Designing a minibinder for a Chloroflexota cupin protein

The target is a cupin domain-containing protein from Chloroflexota, or possibly one domain of it.

Target sequence: MTTMADIAQVFDLRTPYLKAGRTTENRSRTDNLTVTIKVYAEGGENAMHNHSLQDHAFVVLEGEATFHLETDENVLVVGPYEGIMLPKGANYWFQSAGQGNLVLLRVAARVGERGHGGRLTPDGRPMPADSEENKRGVRVELPGKGFGSPGGLVA

Its site spans the strand from R22 to R29, neighbouring strands bearing Q54, R106 and R110, and a largely looped stretch from H116 to E141.

The starting minibinder has 88 residues: MKLVKREKTDEYSQLYFENDDIDVRITIYVNKEGKFKVEFDAEGDFPSDEEIDEIVEEVRKEFGDEKADLFYRAAMRLKNGQGTPLLR

Predicted starting complex, target first:
């Protein structure tokens, strides 16, 4: 039986602001495409990495991001309503370049056969949650403050 | 899916799960006031029903029945392609 979910998915990008750390939340998915909201405050940036089976597009919704591409010295700054396309295999990391939270939309598309498609170090090793390369910071939300709501309120 | 890290402080508790291919990461957060949040970061295939059930039991052990049910509902909503609810 075909359901409405088989035809279309409605999703919401509203999310709390943070005092510290980062969040990464899938908000909609199919087998080939994910839509994710990301928020960065202080800490939580990953080291340089790539995705072997996915293209990633980032759109900055609030704040500014400095993207480091292949080396730390090769930088591009992306601001609100601007985006960057990172094809599979491209090494990158990014950090907030501005004041306050960085809020990003990420859309990732599968561009290869199913299999290992997560984050890889530049030398091809997986980046597990407990590795030095995957810097998961303490997540601390700002109470009652959120991206995308009038006055910053979270429902 | 495997529980790879547990953090607990006076202010919050978090559980971190990863699959074997390390392309699916799930984080479950509960603060001292009982606020619950789940982050799904699935770049690979979303977890199977069996994998979700395993995480549900870990959440139940750590946070109790109510939080396990909240996790299950959130996971199944994404797995079944229902997105996230619009809140106003």
């Amino acid at each position: 039986m075909t359901t409405m979910a088989d035809i279309a998915q409605v999703f919401d990008l509203r999310t709390p602001y943070l005092k510290a750390g980062r969040t990464t939340e899938n908000r909609s998915r199919t087998d080939n495409l994910t839509v994710t909201i990301k928020v960065y405050a202080e800490g939580g940036e990953n080291a340089m990495h790539n995705h072997s089976l996915q293209d990633h597009a980032f759109v900055v919704l609030e704040g500014e991001a400095t993207f480091h591409l292949e080396t730390d010295e090769n930088v591009l700054v992306v601001g609100p309503y601007e985006g960057i396309m990172l094809p599979k295999g491209a090494n990158y990391w990014f950090q907030s370049a501005g004041q306050g939270n960085l809020v990003l939309l990420r859309v990732a598309a599968r561009v290869g056969e199913r299999g290992h498609g997560g984050r890889l170090t530049p030398d091809g090793r997986p980046m597990p949650a407990d590795s030095e390369e995957n810097k998961r910071g303490v997540r601390v939300e700002l109470p009652g403050k959120g991206f995308g709501s009038p006055g910053g309120l979270v429902a | 899916m495997k529980l790879v890290k547990r953090e607990k402080t006076d202010e919050y508790s978090q559980l971190y799960f990863e699959n074997d291919d390390i392309d699916v990461r799930i984080t479950i957060y509960v603060n001292k006031e009982g606020k619950f949040k789940v982050e799904f970061d699935a770049e690979g295939d979303f977890p199977s029903d069996e994998e979700i059930d395993e995480i549900v039991e870990e959440v139940r052990k750590e946070f109790g029945d109510e939080k396990a049910d909240l996790f299950y509902r959130a996971a199944m909503r994404l797995k079944n392609g229902q997105g996230t609810p619009l809140l106003r």

Every structure and binding effect here is predicted by computer, not measured. Each candidate changes the reference, the best design so far, and is compared with it.

1. The first candidate combines E39→D, F40→Q, G81→L and T84→F. Binder E39 forms a salt bridge with target R139, F40's backbone pairs with target N26, G81 grazes target A5 and Q9, and T84 rests on target R27. Does predicted binding get worse or better? Much worse, with no reliable pose. Shortening the acid or disturbing the paired strand could be responsible, but neither is tested alone. The reference stays.

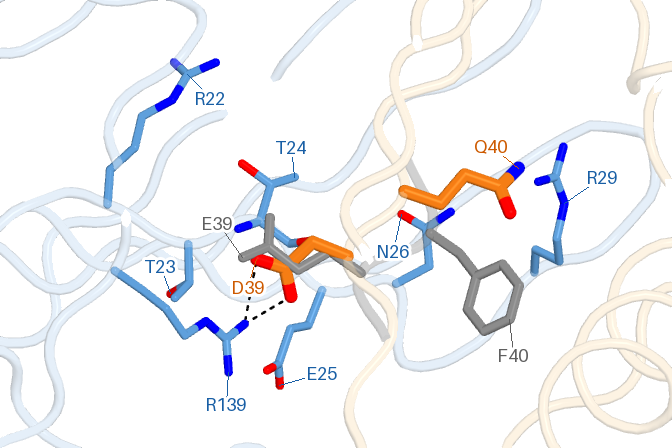
E39→D and F40→Q near target E25, N26 and R139, with old side chains gray, new ones orange and target residues blue. The close-ups each come from a single predicted structure, whose polar contacts are dashed; some don't hold up in repeat predictions, and the text doesn't count them.

2. Binder A42 hydrogen-bonds through its backbone to target N26. What verdict would you give A42→I? Neutral; predicted binding is flat, and the change is dropped. Isoleucine keeps the bond, which needs no particular side chain. Binder E43 loses its salt bridges to target R106 and R119, at no evident net cost.

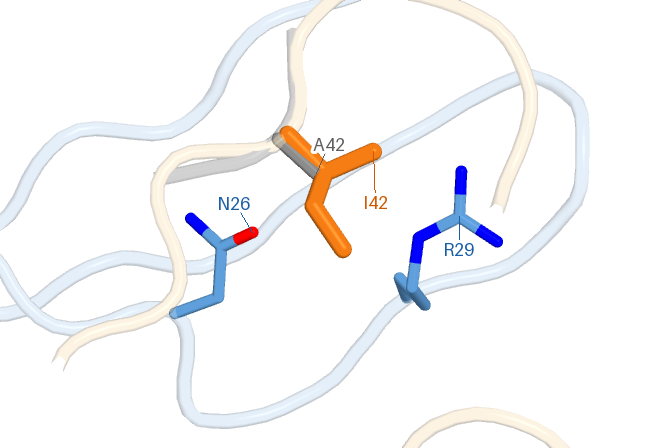
A42→I beside target N26 and R29.

3. Next come D23→E, K79→E, Q82→E and T84→V. Binder D23 lies against target G117 and G118, K79 has no lasting contact, Q82 brushes target A5, Q9 and V10, and T84 rests on target R27. Is this candidate a poorer binder than the reference? Yes, it is predicted to be poorer, and is set aside. Binder E23 reaches target R119, R136 and N134, but the pose shifts and contacts with target H116, P128 and E141 disappear. The new salt bridges may not repay those losses.

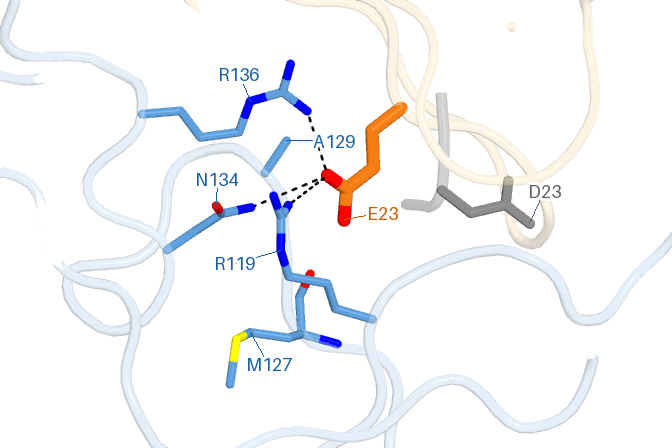
D23→E near target R119, N134 and R136, with the old binder laid onto the new pose.

4. This candidate carries E18→P, E39→K, E43→I and D45→Y. Binder E18 touches target P128 and A129, while E39, E43 and D45 pair with target arginines R139, R106 and R119, and R110 and R114, respectively. Is binding expected to fall or rise? To fall steeply; no dependable pose emerges, and the reference stands. Stripping acids from an arginine-rich interface is a plausible cause, though proline may also disrupt the binder's second strand.

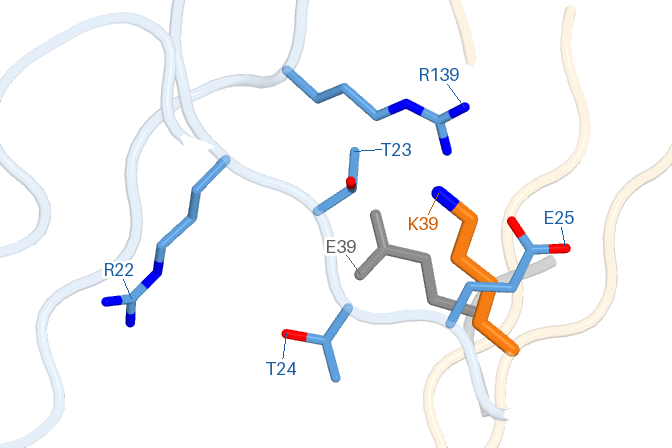
E39→K near target T23, E25 and R139.

5. Binder K5, in the first strand, has no steady partner on the target. How would you judge K5→I? Favourable; predicted binding goes up, and this becomes the reference. Isoleucine packs against target A129 and R136, and binder E7 gains a salt bridge to that arginine. Replacing a positive charge with a strand-friendly hydrocarbon probably suits this positive neighbourhood.

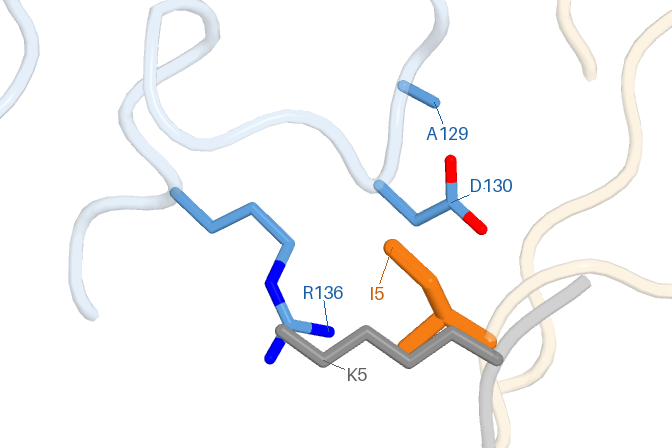
K5→I beside target A129, D130 and R136.

6. Binder F46 sits in a loop, against target R29. Does F46→I make a poorer binder? Yes, far poorer in the prediction, so phenylalanine stays. Isoleucine still touches R29, but binder contacts with target P126 and P128 go, as does a hydrogen bond to target R139. A flat ring may suit arginine's flat, charged tip better, although the contacts alone do not explain so large a drop.

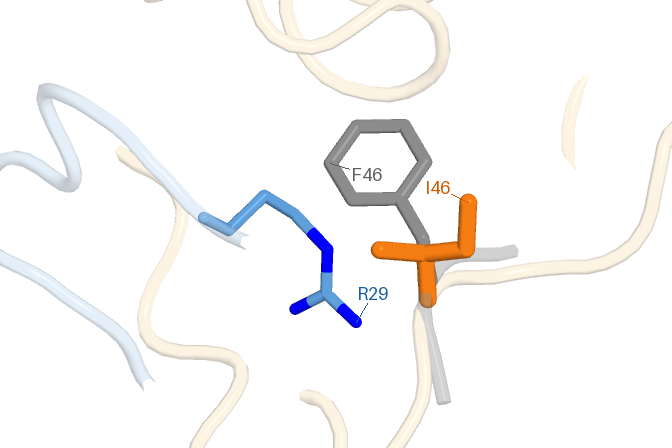
F46→I beside target R29.

7. Now consider D23→S, K37→S, T84→L and L87→D. In the reference, binder D23 skims target Q54 and G118, K37 forms salt bridges with target E25 and E141, T84's backbone pairs with target V10, and L87 packs on target V154. Does modelled binding get worse or better? Better, and all these changes enter the reference. Binder S23 settles against target G117, S37 against R139 and L84 against R27, while D87 hardly reaches the target. Removing a lysine near R139 may help, but no single change can claim the credit.

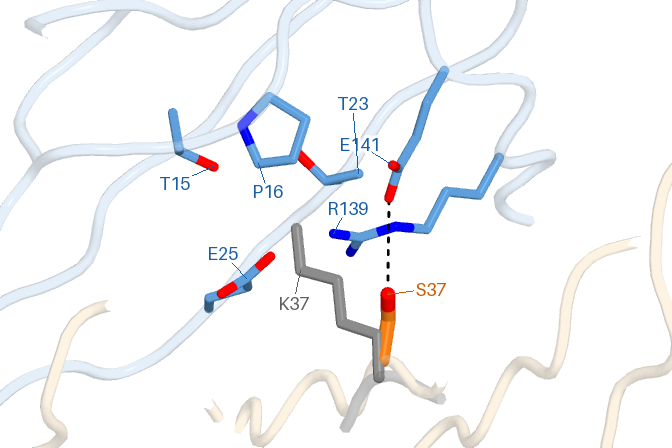
K37→S near target E25, R139 and E141.

8. Binder Q14, in the second strand, now hydrogen-bonds to target R136. What is your verdict on Q14→T? Neutral; computed binding holds level, and the reference is unchanged. The shorter threonine finds no regular partner, suggesting that this hydrogen bond adds little.

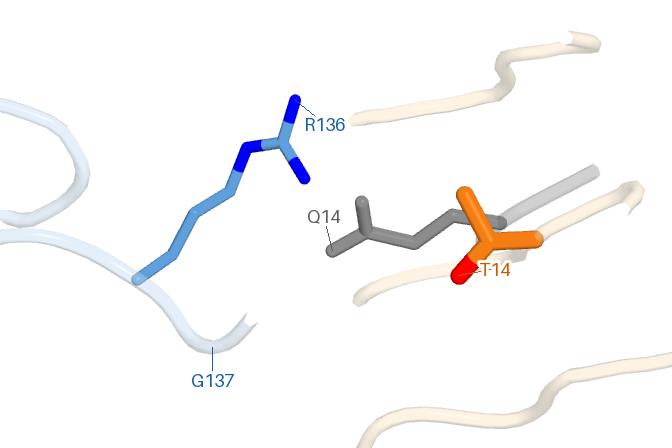
Q14→T near target R136 and G137.

9. Here the changes are I5→P, Y29→M, L78→I and R88→F. Binder I5 packs on target R136, Y29 engages target G137 and R139, L78 lies along target R27 to R29, and R88 has no stable contact. Is the candidate a weaker binder than the reference? Yes, it is predicted to be much weaker, and is discarded. Binder P5 leaves R136, M29 keeps R139 but loses the hydrogen bond to G137, I78 moves to target N26, and F88 stays unengaged. Proline may distort the first strand, though the other losses could matter too.

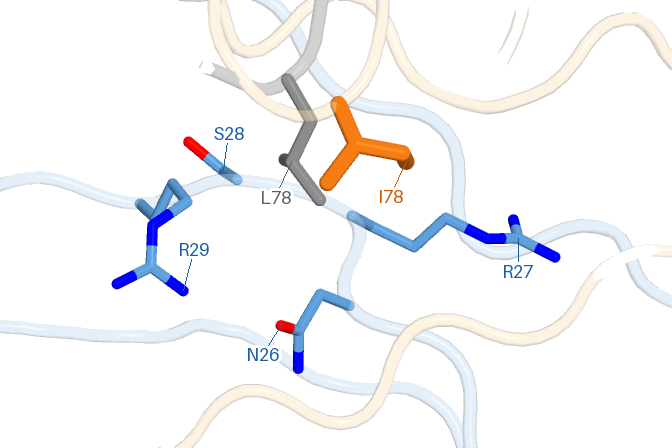
L78→I beside target N26, R27, S28 and R29.

10. Binder L86, near the chain's end, leans on target R14. Will L86→V worsen or improve predicted binding? Most likely neither, so leucine remains. The smaller valine loses steady touch with the target, which implies that this contact is dispensable.

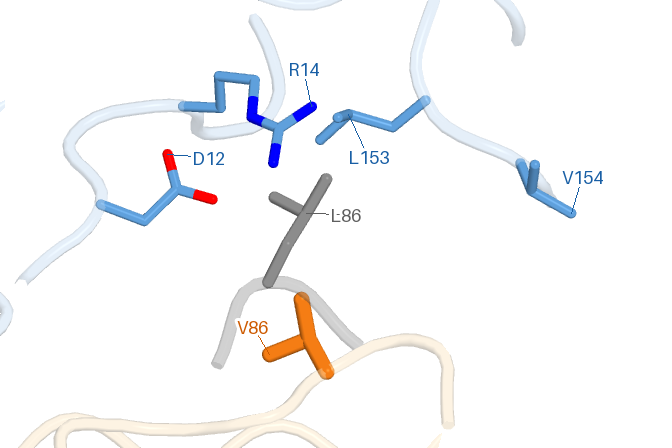
L86→V near target D12, R14 and V154.

11. This candidate joins E18→M, E39→R, D41→T and F46→W. Binder E18 only grazes target A129, E39 and D41 lie along target T24 and form salt bridges (E39 with R139, D41 with R106 and R119), and F46 rests on target R29. What verdict would you give the set? Strongly unfavourable; predicted binding plunges, with no trustworthy pose, and the reference holds. Losing both acids and placing an arginine by target R139 probably spoils the charge match, though the bulkier tryptophan may contribute.

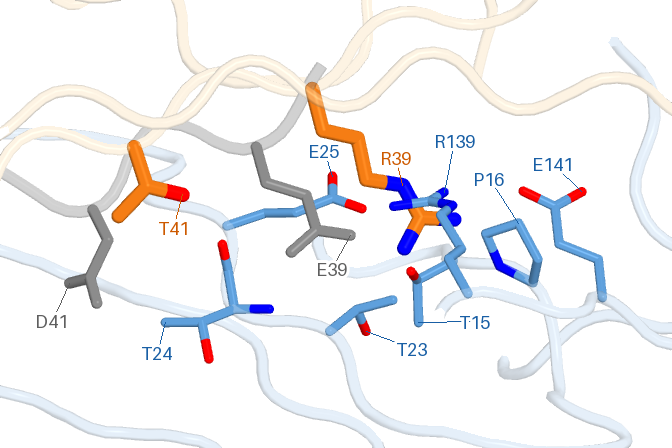
E39→R and D41→T near target T24, E25 and R139, with the candidate laid onto the earlier design's pose.

12. Take Y12→V, Q14→Y, N80→Y and G83→Y. Binder Y12 covers target V138 to V140, Q14 bonds to target R136, N80 brushes target A5, and G83 skims target Q9, V10 and R27. Is this a poorer binder than the reference? No, it is predicted to be equivalent, and is not adopted. Binder V12 retains only slight contact, Y14 packs on target V138, and Y80 and Y83 find no lasting partners. One ring may stand in for the other, or this patch may simply be tolerant.

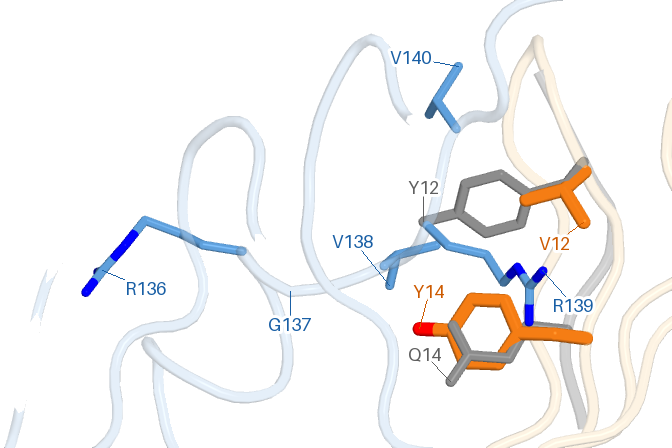
Y12→V and Q14→Y beside target R136, V138, R139 and V140.

13. Binder G44, in a loop, makes a backbone hydrogen bond to target R29. Does G44→R move predicted binding down or up? Most likely neither, and glycine is kept. Arginine preserves that bond, hydrogen-bonds to the backbone of target L53 and G112, and forms a salt bridge with target E113. However, it sits near the positive target R110, and binder I5 and E7 let go of target R136. Gains and losses appear to cancel.

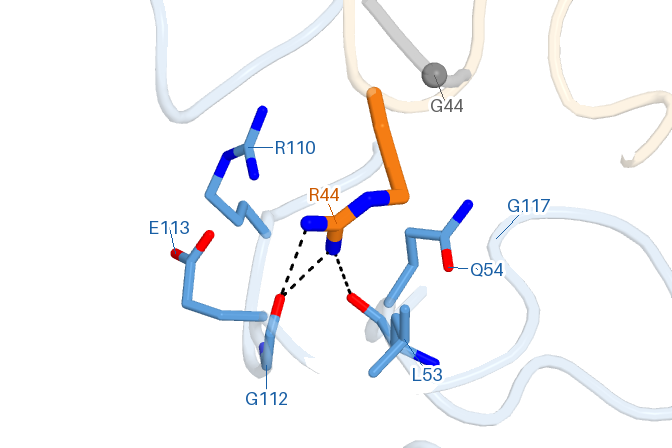
G44→R among target L53, R110, G112 and E113.

14. Binder E43 hydrogen-bonds to target H51, contacts Q54 and forms a salt bridge with R106. How would you rate E43→K? Very unfavourable; predicted binding drops sharply, no credible pose is found, and glutamate stays. Candidate 2 tolerates losing the salt bridge, so the likelier trouble is putting a positive charge beside target R106 and R119.

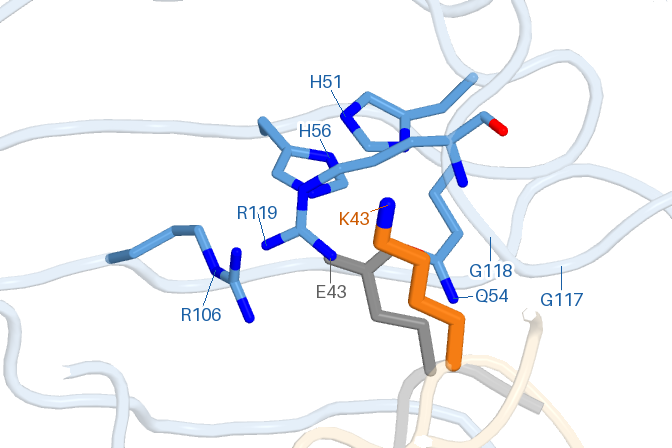
E43→K near target H51, Q54, R106 and R119, with the candidate laid onto the earlier design's pose.

15. Binder D41, in the fourth strand, packs on target T24 and forms salt bridges with target R106 and R119. Is the D41→E candidate a poorer binder? Yes, it is expected to be far poorer, so aspartate stays. Glutamate keeps T24 and R119 but loses R106, and binder E11 and Y12 lose contacts with target V140 and R139. The charge is unchanged, so the extra carbon probably misplaces the acid between the arginines.

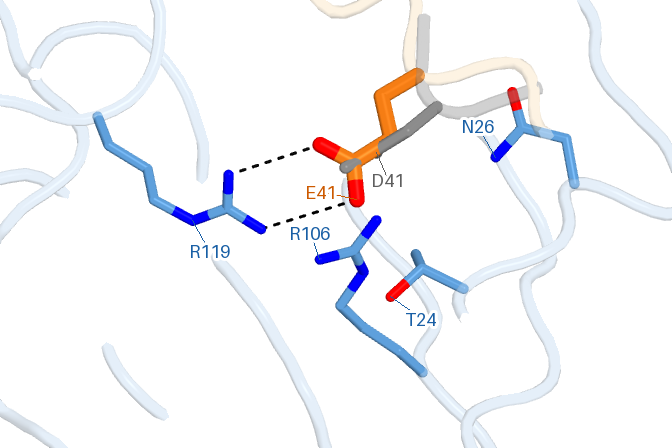
D41→E near target T24, R106 and R119.

The best design overall is candidate 7, carrying K5→I, D23→S, K37→S, T84→L and L87→D. It is predicted to bind far better than the start, with a confidently modelled interface.

Final sequence: MKLVIREKTDEYSQLYFENDDISVRITIYVNKEGKFSVEFDAEGDFPSDEEIDEIVEEVRKEFGDEKADLFYRAAMRLKNGQGLPLDR

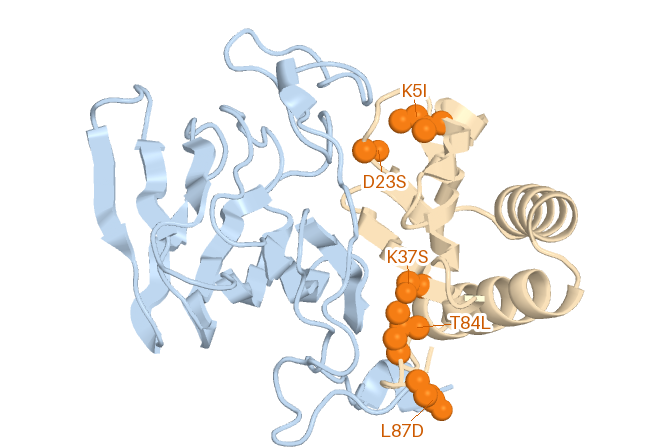
The final complex, with the target pale blue, the binder pale orange and side chains that differ from the start as orange spheres.

The predictions favor a binder whose fourth strand pairs with target N26 through the backbone of F40 and presents acids to the surrounding arginines. Binder position 41 needs the short aspartate, reaching target R106 and R119, and position 43 prefers glutamate to lysine. Binder E39, facing target R139, and D45, facing R110, also look worth keeping, though they are only changed in groups.

Around that core, the predictions favor phenylalanine at binder position 46 against target R29 and isoleucine over lysine at position 5 near target R136. Serines at 23 and 37, leucine at 84 and aspartate at 87 are supported only as a set. Binder positions 14, 42, 44 and 86 tolerate the substitutions tried. Avoid reversing or lengthening the central acids, be wary of proline in strands, and do not assume that extra contacts mean stronger predicted binding.